# Substitutions in a minibinder against a Desulfovibrio deaminase

A phenylalanine near the target's amino terminus lay on a loop, surrounded by side chains of the starting binder. The target was the zinc-binding region of a cytidine and deoxycytidylate deaminase from Desulfovibrio, and the binder was a 68-residue design with two helices joined by a loop. All structures and binding effects described here were computed, not measured.

Target sequence: MSAFRKRQDDAEQNKEDTTMSLDADELHRRHMLAAIEAAREGMLSGKGGPFGALITDPAGRVVSVACNEVLASRDCTMHAEVAALRKVGHLDLRGHTLYATGFPCVMCLGAILWSRVSTLYYCNDYAMTRAAGFDDEDFMREVGTVFGCTPSVVEEVSLPGLDIRRLALPEGAALYEEWKGLADRQLY

Starting binder: SLEKMAEALAEEARKLIEAIEEVENGDGETEYYDDFDNLVSLFELKVYLKMVEFDLAVVLKEIAKAAQ

Structure prediction before any mutation:
Amino acid sequence: MSAFRKRQDDAEQNKEDTTMSLDADELHRRHMLAAIEAAREGMLSGKGGPFGALITDPAGRVVSVACNEVLASRDCTMHAEVAALRKVGHLDLRGHTLYATGFPCVMCLGAILWSRVSTLYYCNDYAMTRAAGFDDEDFMREVGTVFGCTPSVVEEVSLPGLDIRRLALPEGAALYEEWKGLADRQLY
Amino acid sequence: SLEKMAEALAEEARKLIEAIEEVENGDGETEYYDDFDNLVSLFELKVYLKMVEFDLAVVLKEIAKAAQ
């Protein structure tokens, strides 16, 4: 993580190297926890539901962090995954990894495929997301029917160009519990 | 060393906390930028703080383990 500077400050800084050597599992956990925090910050500030996303380049550096902004942007397509992809600014994300706090909906899964992202990690499964008040499973099935793919569990979809892995963390479930406890949450 | 790394991470966390506070309490004139000259939003500052806190927690656990 690089140091941050104010617009008014242009002085060079002599920085101690704080780059850690984490093993791969710790890095994935670190990135998913950051995506969960992004979801939390977005929902608490009223931007949208409890969804976050984070993208790393092939070197494992974070290049995008986003949350659901459907409410704040008044744009029904501004899911966390779409927002994260839009921030990267590259057409071809081969070798990149996307961390999504919940399994992507059919729209976001399409956007992820279009971007050529190589690996998707997700935390909360569709059943948890449905229980939190967000149910788009029918869209997944309807689209799957058109293409002759109708898995009984949406997370079992097979996409040869995308390596999909689950990284289940208790913090993901806790995020949804916090969401359900918000007195003024807006359902959409 | 682990101790020097922990000190550097703690200092980075303090700088992020100050930046967050400054942006939250400012008149909208204070902005922060990353090494690529991209604007870093208040939202991003808070997420980056969590990542630094994660790294610090990892280093502190390693220090405690080495002291046993």

Each candidate carried one substitution and was compared with the parent sequence, the best design at that point.

## Phenylalanine 54 to arginine

Phe54, on the binder's second helix, rested against target Arg29, Arg30 and Leu33. Substituting arginine made predicted binding weaker. Arg54 still touched target Leu33 and formed a salt bridge with Glu171, but it lay near the positive charge of Arg29. Repulsion and lost aromatic packing probably outweighed the new pairing.

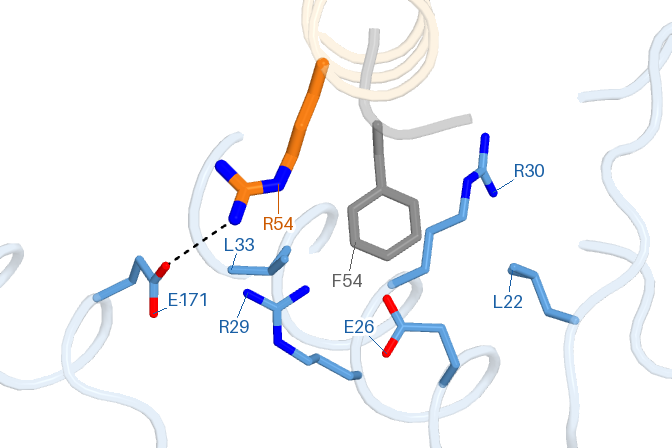
Phenylalanine 54 (gray) to arginine (orange), with target Arg29, Arg30, Leu33 and Glu171 in blue. Dashes in these pictures mark polar contacts in a single prediction; the description keeps to bonds found in a majority of the models.

## Aspartate 35 to leucine

Asp35, in the binder's loop, was hydrogen-bonded to target Ser2. With leucine in its place, modelled binding was roughly maintained, and the parent sequence was kept. Leu35 lay against target Met1 and Ala3 while binder Glu12 took up a bond to target Ser2, apparently an even exchange.

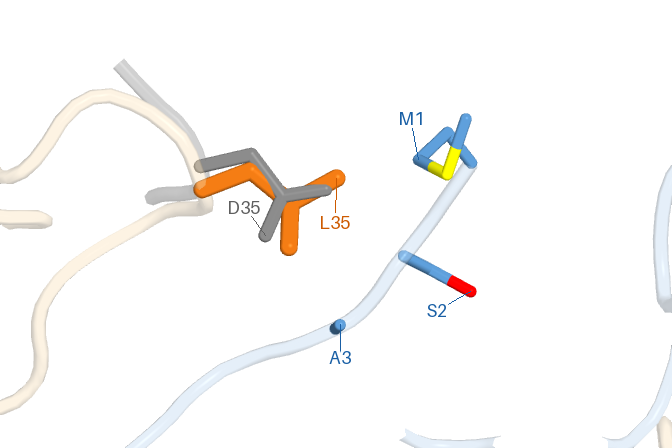
Aspartate 35 to leucine, with target Met1, Ser2 and Ala3.

## Phenylalanine 43 to histidine

Phe43, on the second helix, covered target Ala38, Glu41, Val65, Ala66 and Cys67. Histidine was predicted to be strongly unfavorable. Its ring no longer reached target Val65 or Ala66, suggesting that this mostly nonpolar patch needed the larger, more hydrophobic phenyl group.

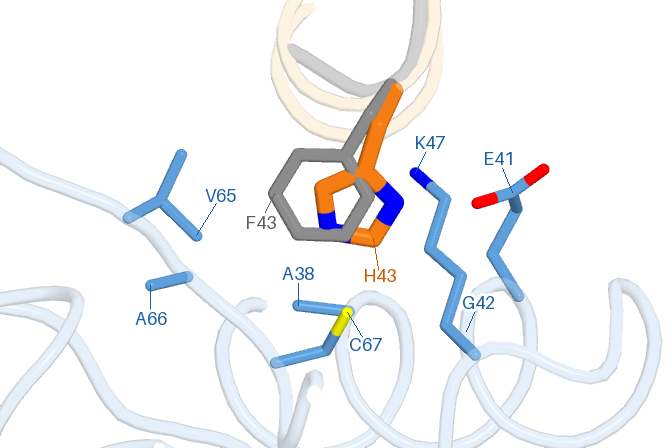
Phenylalanine 43 to histidine, with target Ala38, Glu41, Val65, Ala66 and Cys67.

## Methionine 51 to leucine

Met51, midway along the second helix, touched target Met1, Arg30 and Ala34. The model suggested that leucine left affinity about where it was, so methionine stayed. Leu51 gave up target Met1 but held Arg30 and Ala34, and a hydrophobic side chain of similar volume seemed sufficient.

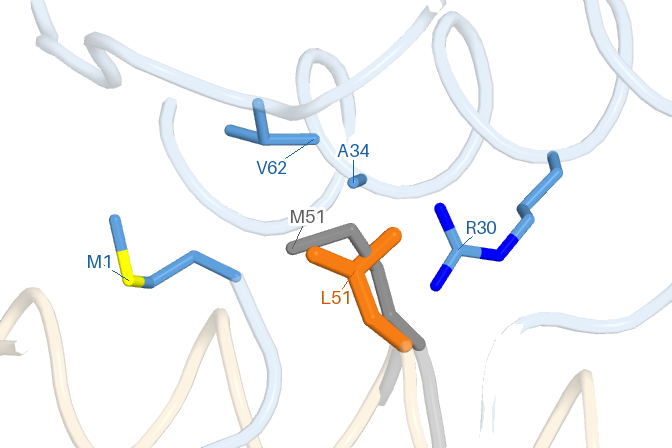
Methionine 51 to leucine, with target Met1, Arg30 and Ala34.

## Valine 58 to glutamate

Val58, farther along the same helix, sat against target Met20 and Leu22. After substitution with glutamate, the binder showed a loss in computed affinity. Glu58 made no lasting contact, and binder Asp55 lost touch with target Met20. A carboxylate is costly to remove from water and probably suited these nonpolar neighbors poorly.

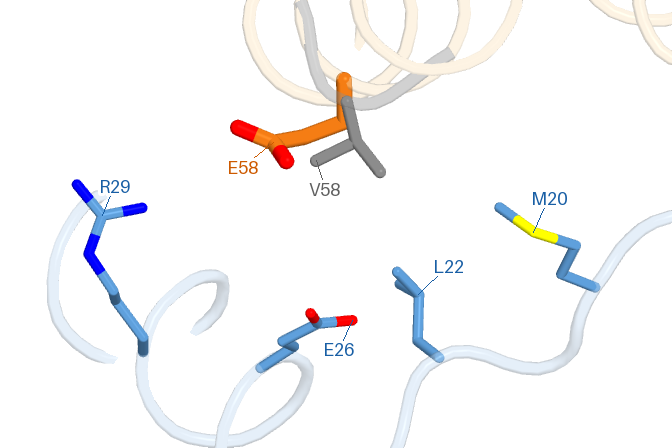
Valine 58 to glutamate, with target Met20 and Leu22.

## Tyrosine 48 to tryptophan

Tyr48, on the second helix, contacted target Met1 and Phe4. Tryptophan made no appreciable difference to predicted binding and was not adopted. It only grazed target Ser2, which implied that the tyrosine's contacts had contributed little.

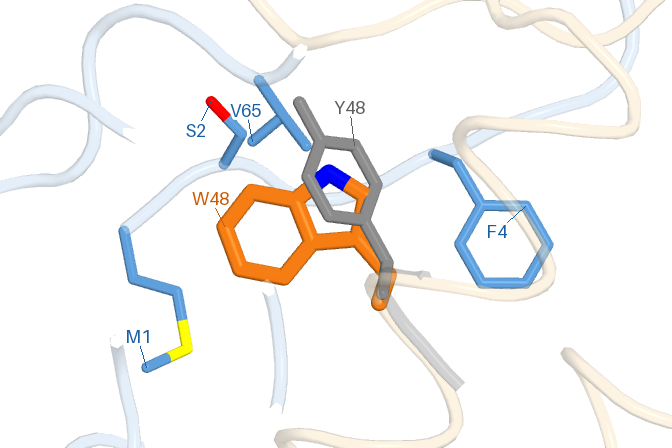
Tyrosine 48 to tryptophan, with target Met1, Ser2 and Phe4.

## Phenylalanine 54 to tryptophan

This candidate enlarged the binder ring that lay on target Arg29, Arg30 and Leu33. With tryptophan in place, modelled binding was reduced. Trp54 retained target Arg30 and Leu33 but lost Arg29, and binder Met51 parted from target Arg30. Together with the arginine result, this suggested a surface better matched to a compact nonpolar ring.

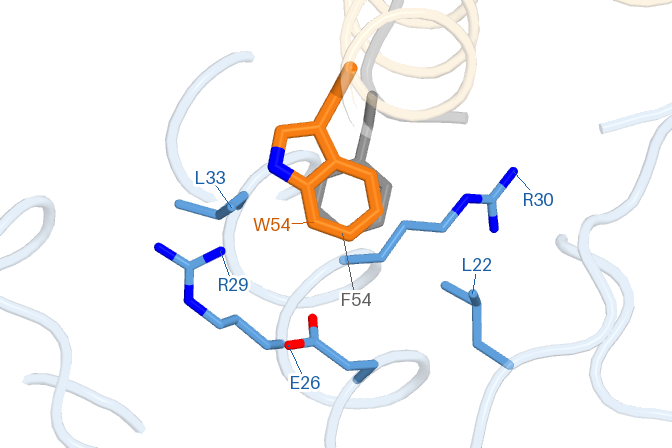
Phenylalanine 54 to tryptophan, with target Arg29, Arg30 and Leu33.

## Methionine 51 to valine

Valine replaced the binder methionine that reached target Met1, Arg30 and Ala34. The computed effect was highly unfavorable. The binder could not be placed reliably, so its new contacts were unknown. Valine is shorter than methionine or the tolerated leucine, and its beta branch suits helices less well; either property could have been responsible.

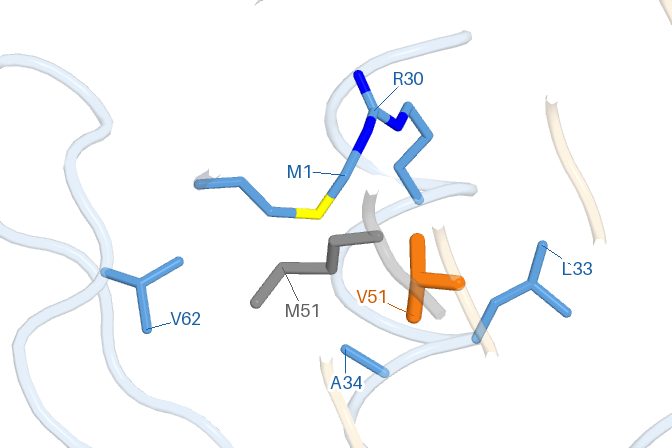
Methionine 51 to valine, with target Met1, Arg30, Ala34 and Val62.

## Valine 40 to leucine

Val40, in the loop before the second helix, touched target Phe4. The model suggested that leucine left affinity higher than before, and this candidate became the parent sequence. Leu40 had no persistent target partner, and the binder also lost contacts with target Met1 and Ser2. The contacts did not explain the gain.

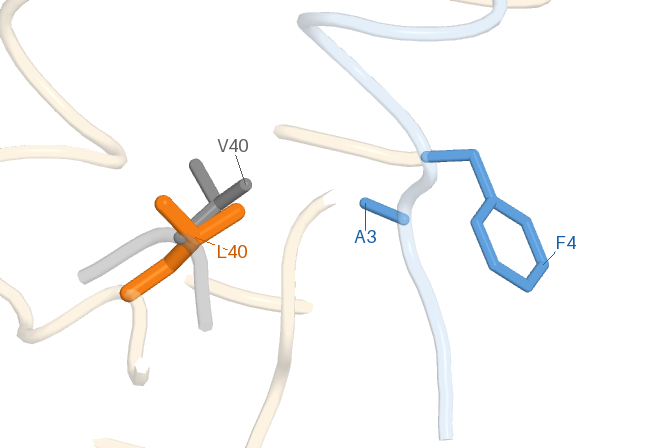
Valine 40 to leucine, with target Ala3 and Phe4.

## Aspartate 55 to alanine

Asp55, on the second helix, lay against target Arg30 and formed a salt bridge with it. After substitution with alanine, predicted affinity fell far below that of the parent sequence. No dependable bound arrangement emerged. A methyl group cannot pair with arginine, so the missing salt bridge was a likely cause.

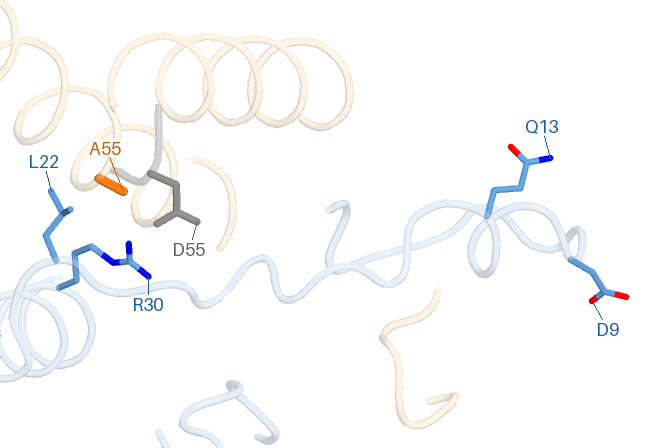
Aspartate 55 to alanine, with target Leu22 and Arg30.

## Glutamate 44 to asparagine

Glu44, early in the second helix, formed a salt bridge with target Lys87. Asparagine made computed binding weaker. The shorter, neutral side chain found no regular partner, and binder Met51 lost contact with target Val62. Removal of the charge pair probably accounted for the decline.

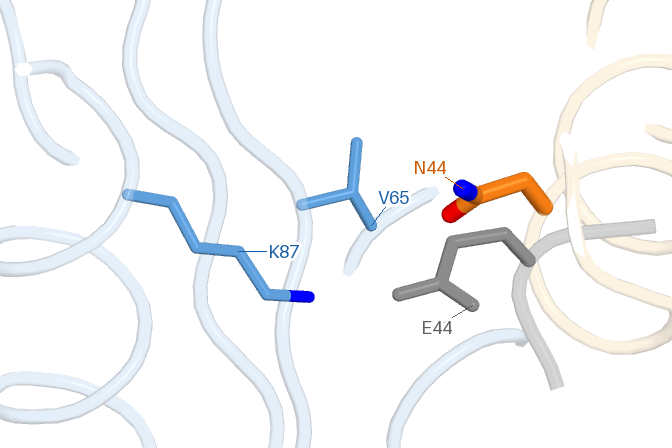
Glutamate 44 to asparagine, with target Val65 and Lys87.

## Leucine 16 to glutamate

Leu16, on the first helix, had touched target Phe4 in the starting design but had no consistent target contact in the parent sequence. With glutamate there, predicted binding was sharply reduced. The geometry of the complex became uncertain. A charge may have disrupted hydrophobic packing within the binder or near target Phe4.

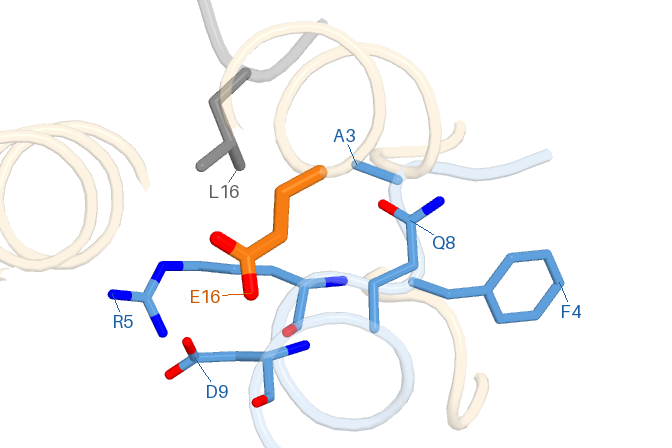
Leucine 16 to glutamate, with the variant laid onto the earlier design's pose near target Ala3, Phe4 and Arg5.

## Leucine 49 to serine

Leu49, on the second helix, made no sustained contact with the target. Serine was computed to be very unfavorable, and no trustworthy complex was obtained. Target contacts offered no explanation, although a small polar residue might have weakened the helix or the binder's core.

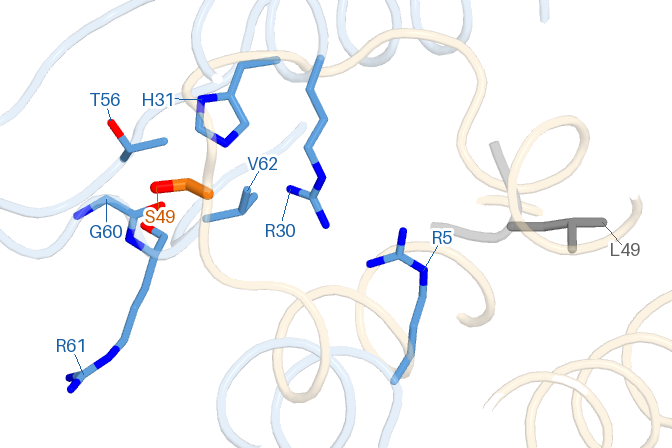
Leucine 49 to serine, with the variant overlaid on the earlier design's pose and target Arg30, His31 and Val62 drawn.

## Glutamate 62 to arginine

Glu62, late in the second helix, had no regular target partner. After substitution with arginine, the binder showed a gain in predicted affinity, and Arg62 joined Leu40 in the parent sequence. The arginine formed a salt bridge with target Glu26 and a hydrogen bond to the backbone of Ser21. Its length and positive charge likely suited a site where glutamate had faced a like charge.

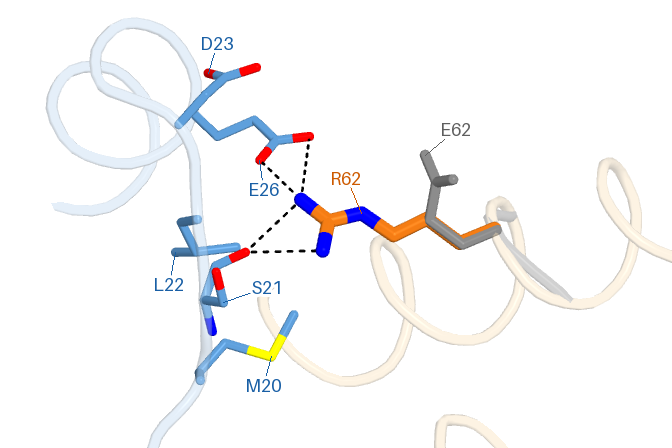
Glutamate 62 to arginine, with the old binder laid onto the new pose near target Ser21 and Glu26.

## Aspartate 55 to glutamine

Binder Asp55 now touched target Met20 as well as pairing with Arg30. Glutamine made modelled binding much weaker and left the binder's position unresolved. A polar amide thus failed as alanine had, suggesting that the negative charge mattered, perhaps along with aspartate's particular length.

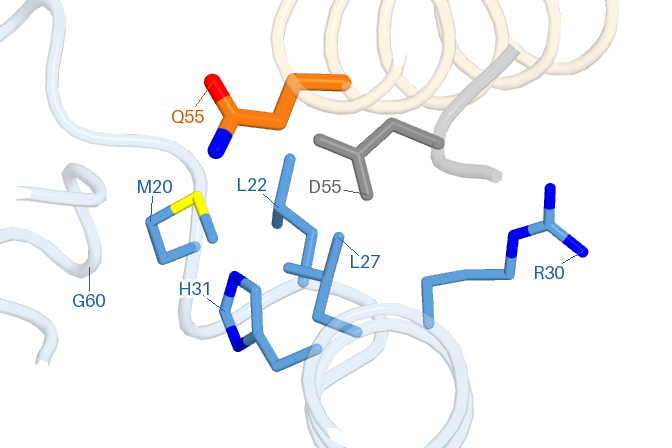
Aspartate 55 to glutamine, with target Met20 and Arg30.

## Arginine 62 to glutamine

Binder Arg62 engaged target Glu26 and the backbone of Ser21. With glutamine substituted, binding was expected to be reduced. Gln62 kept neither interaction, and binder Phe54 lost contact with target Glu26. The benefit of arginine therefore seemed to involve its own interactions, beyond the removal of a negative charge.

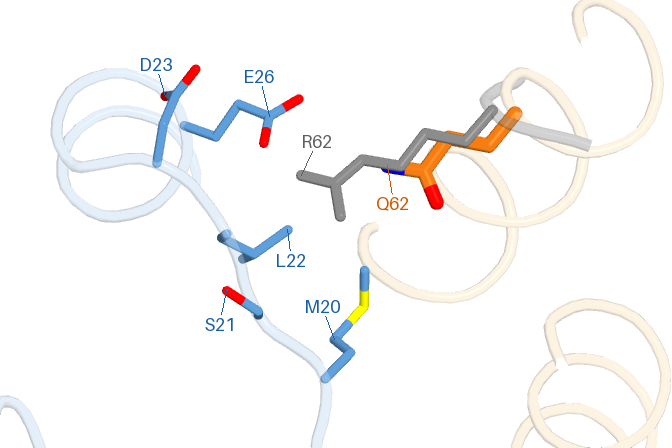
Arginine 62 to glutamine, with target Ser21 and Glu26.

## Leucine 42 to alanine

Leu42, near the start of the second helix, had no lasting target contact. Alanine was predicted to be favorable and was carried forward. Ala42 also stayed clear of the target, but binder Phe36 now rested on target Val63. The smaller side chain may have let the loop settle differently.

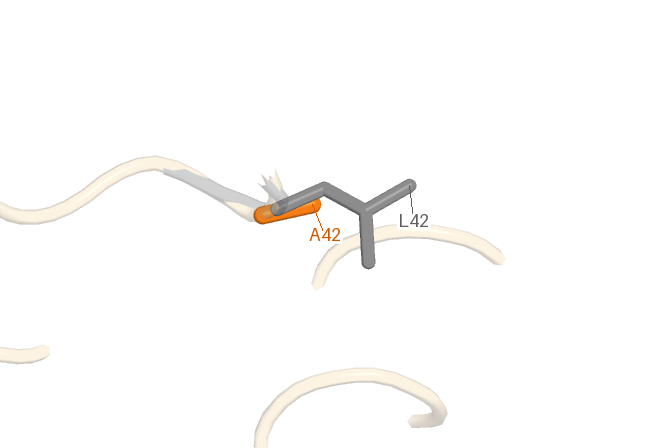
Leucine 42 to alanine, with no target residue near enough to be drawn.

## Valine 40 to leucine, leucine 42 to alanine and glutamate 62 to arginine

The best design combined these three substitutions. Its predicted binding was far better than that of the starting binder, and its interface was modelled with confidence.

Final binder: SLEKMAEALAEEARKLIEAIEEVENGDGETEYYDDFDNLLSAFELKVYLKMVEFDLAVVLKRIAKAAQ

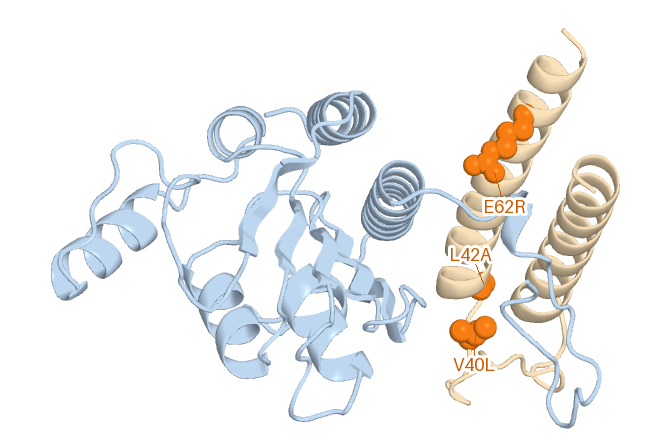
The final complex, with the target pale blue, the binder pale orange and the substituted Leu40, Ala42 and Arg62 as orange spheres.

The predictions favored a second helix that presented well-fitted hydrophobic side chains: phenylalanine at 43 against target Ala38 and Val65 to Cys67, methionine or leucine at 51 against target Arg30 and Ala34, phenylalanine at 54 beside target Leu33, and valine at 58 against target Met20 and Leu22. They also favored complementary charges, with binder Asp55 paired to target Arg30, binder Glu44 to target Lys87, and binder Arg62 to target Glu26. Binder loop residues 31 to 33 lay along target Phe4 to Arg7, although their contribution was not tested.

Among binder positions with absent or intermittent target contact, the predictions preferred leucine at 16, 40 and 49 and alanine at 42, while 35 and 48 tolerated the substitutions tried. They argued most strongly against neutralizing Asp55, placing histidine at 43 or valine at 51, and making 16 or 49 polar. Less severely, they disfavored arginine or tryptophan at 54, glutamate at 58, and neutral amides at 44 or 62.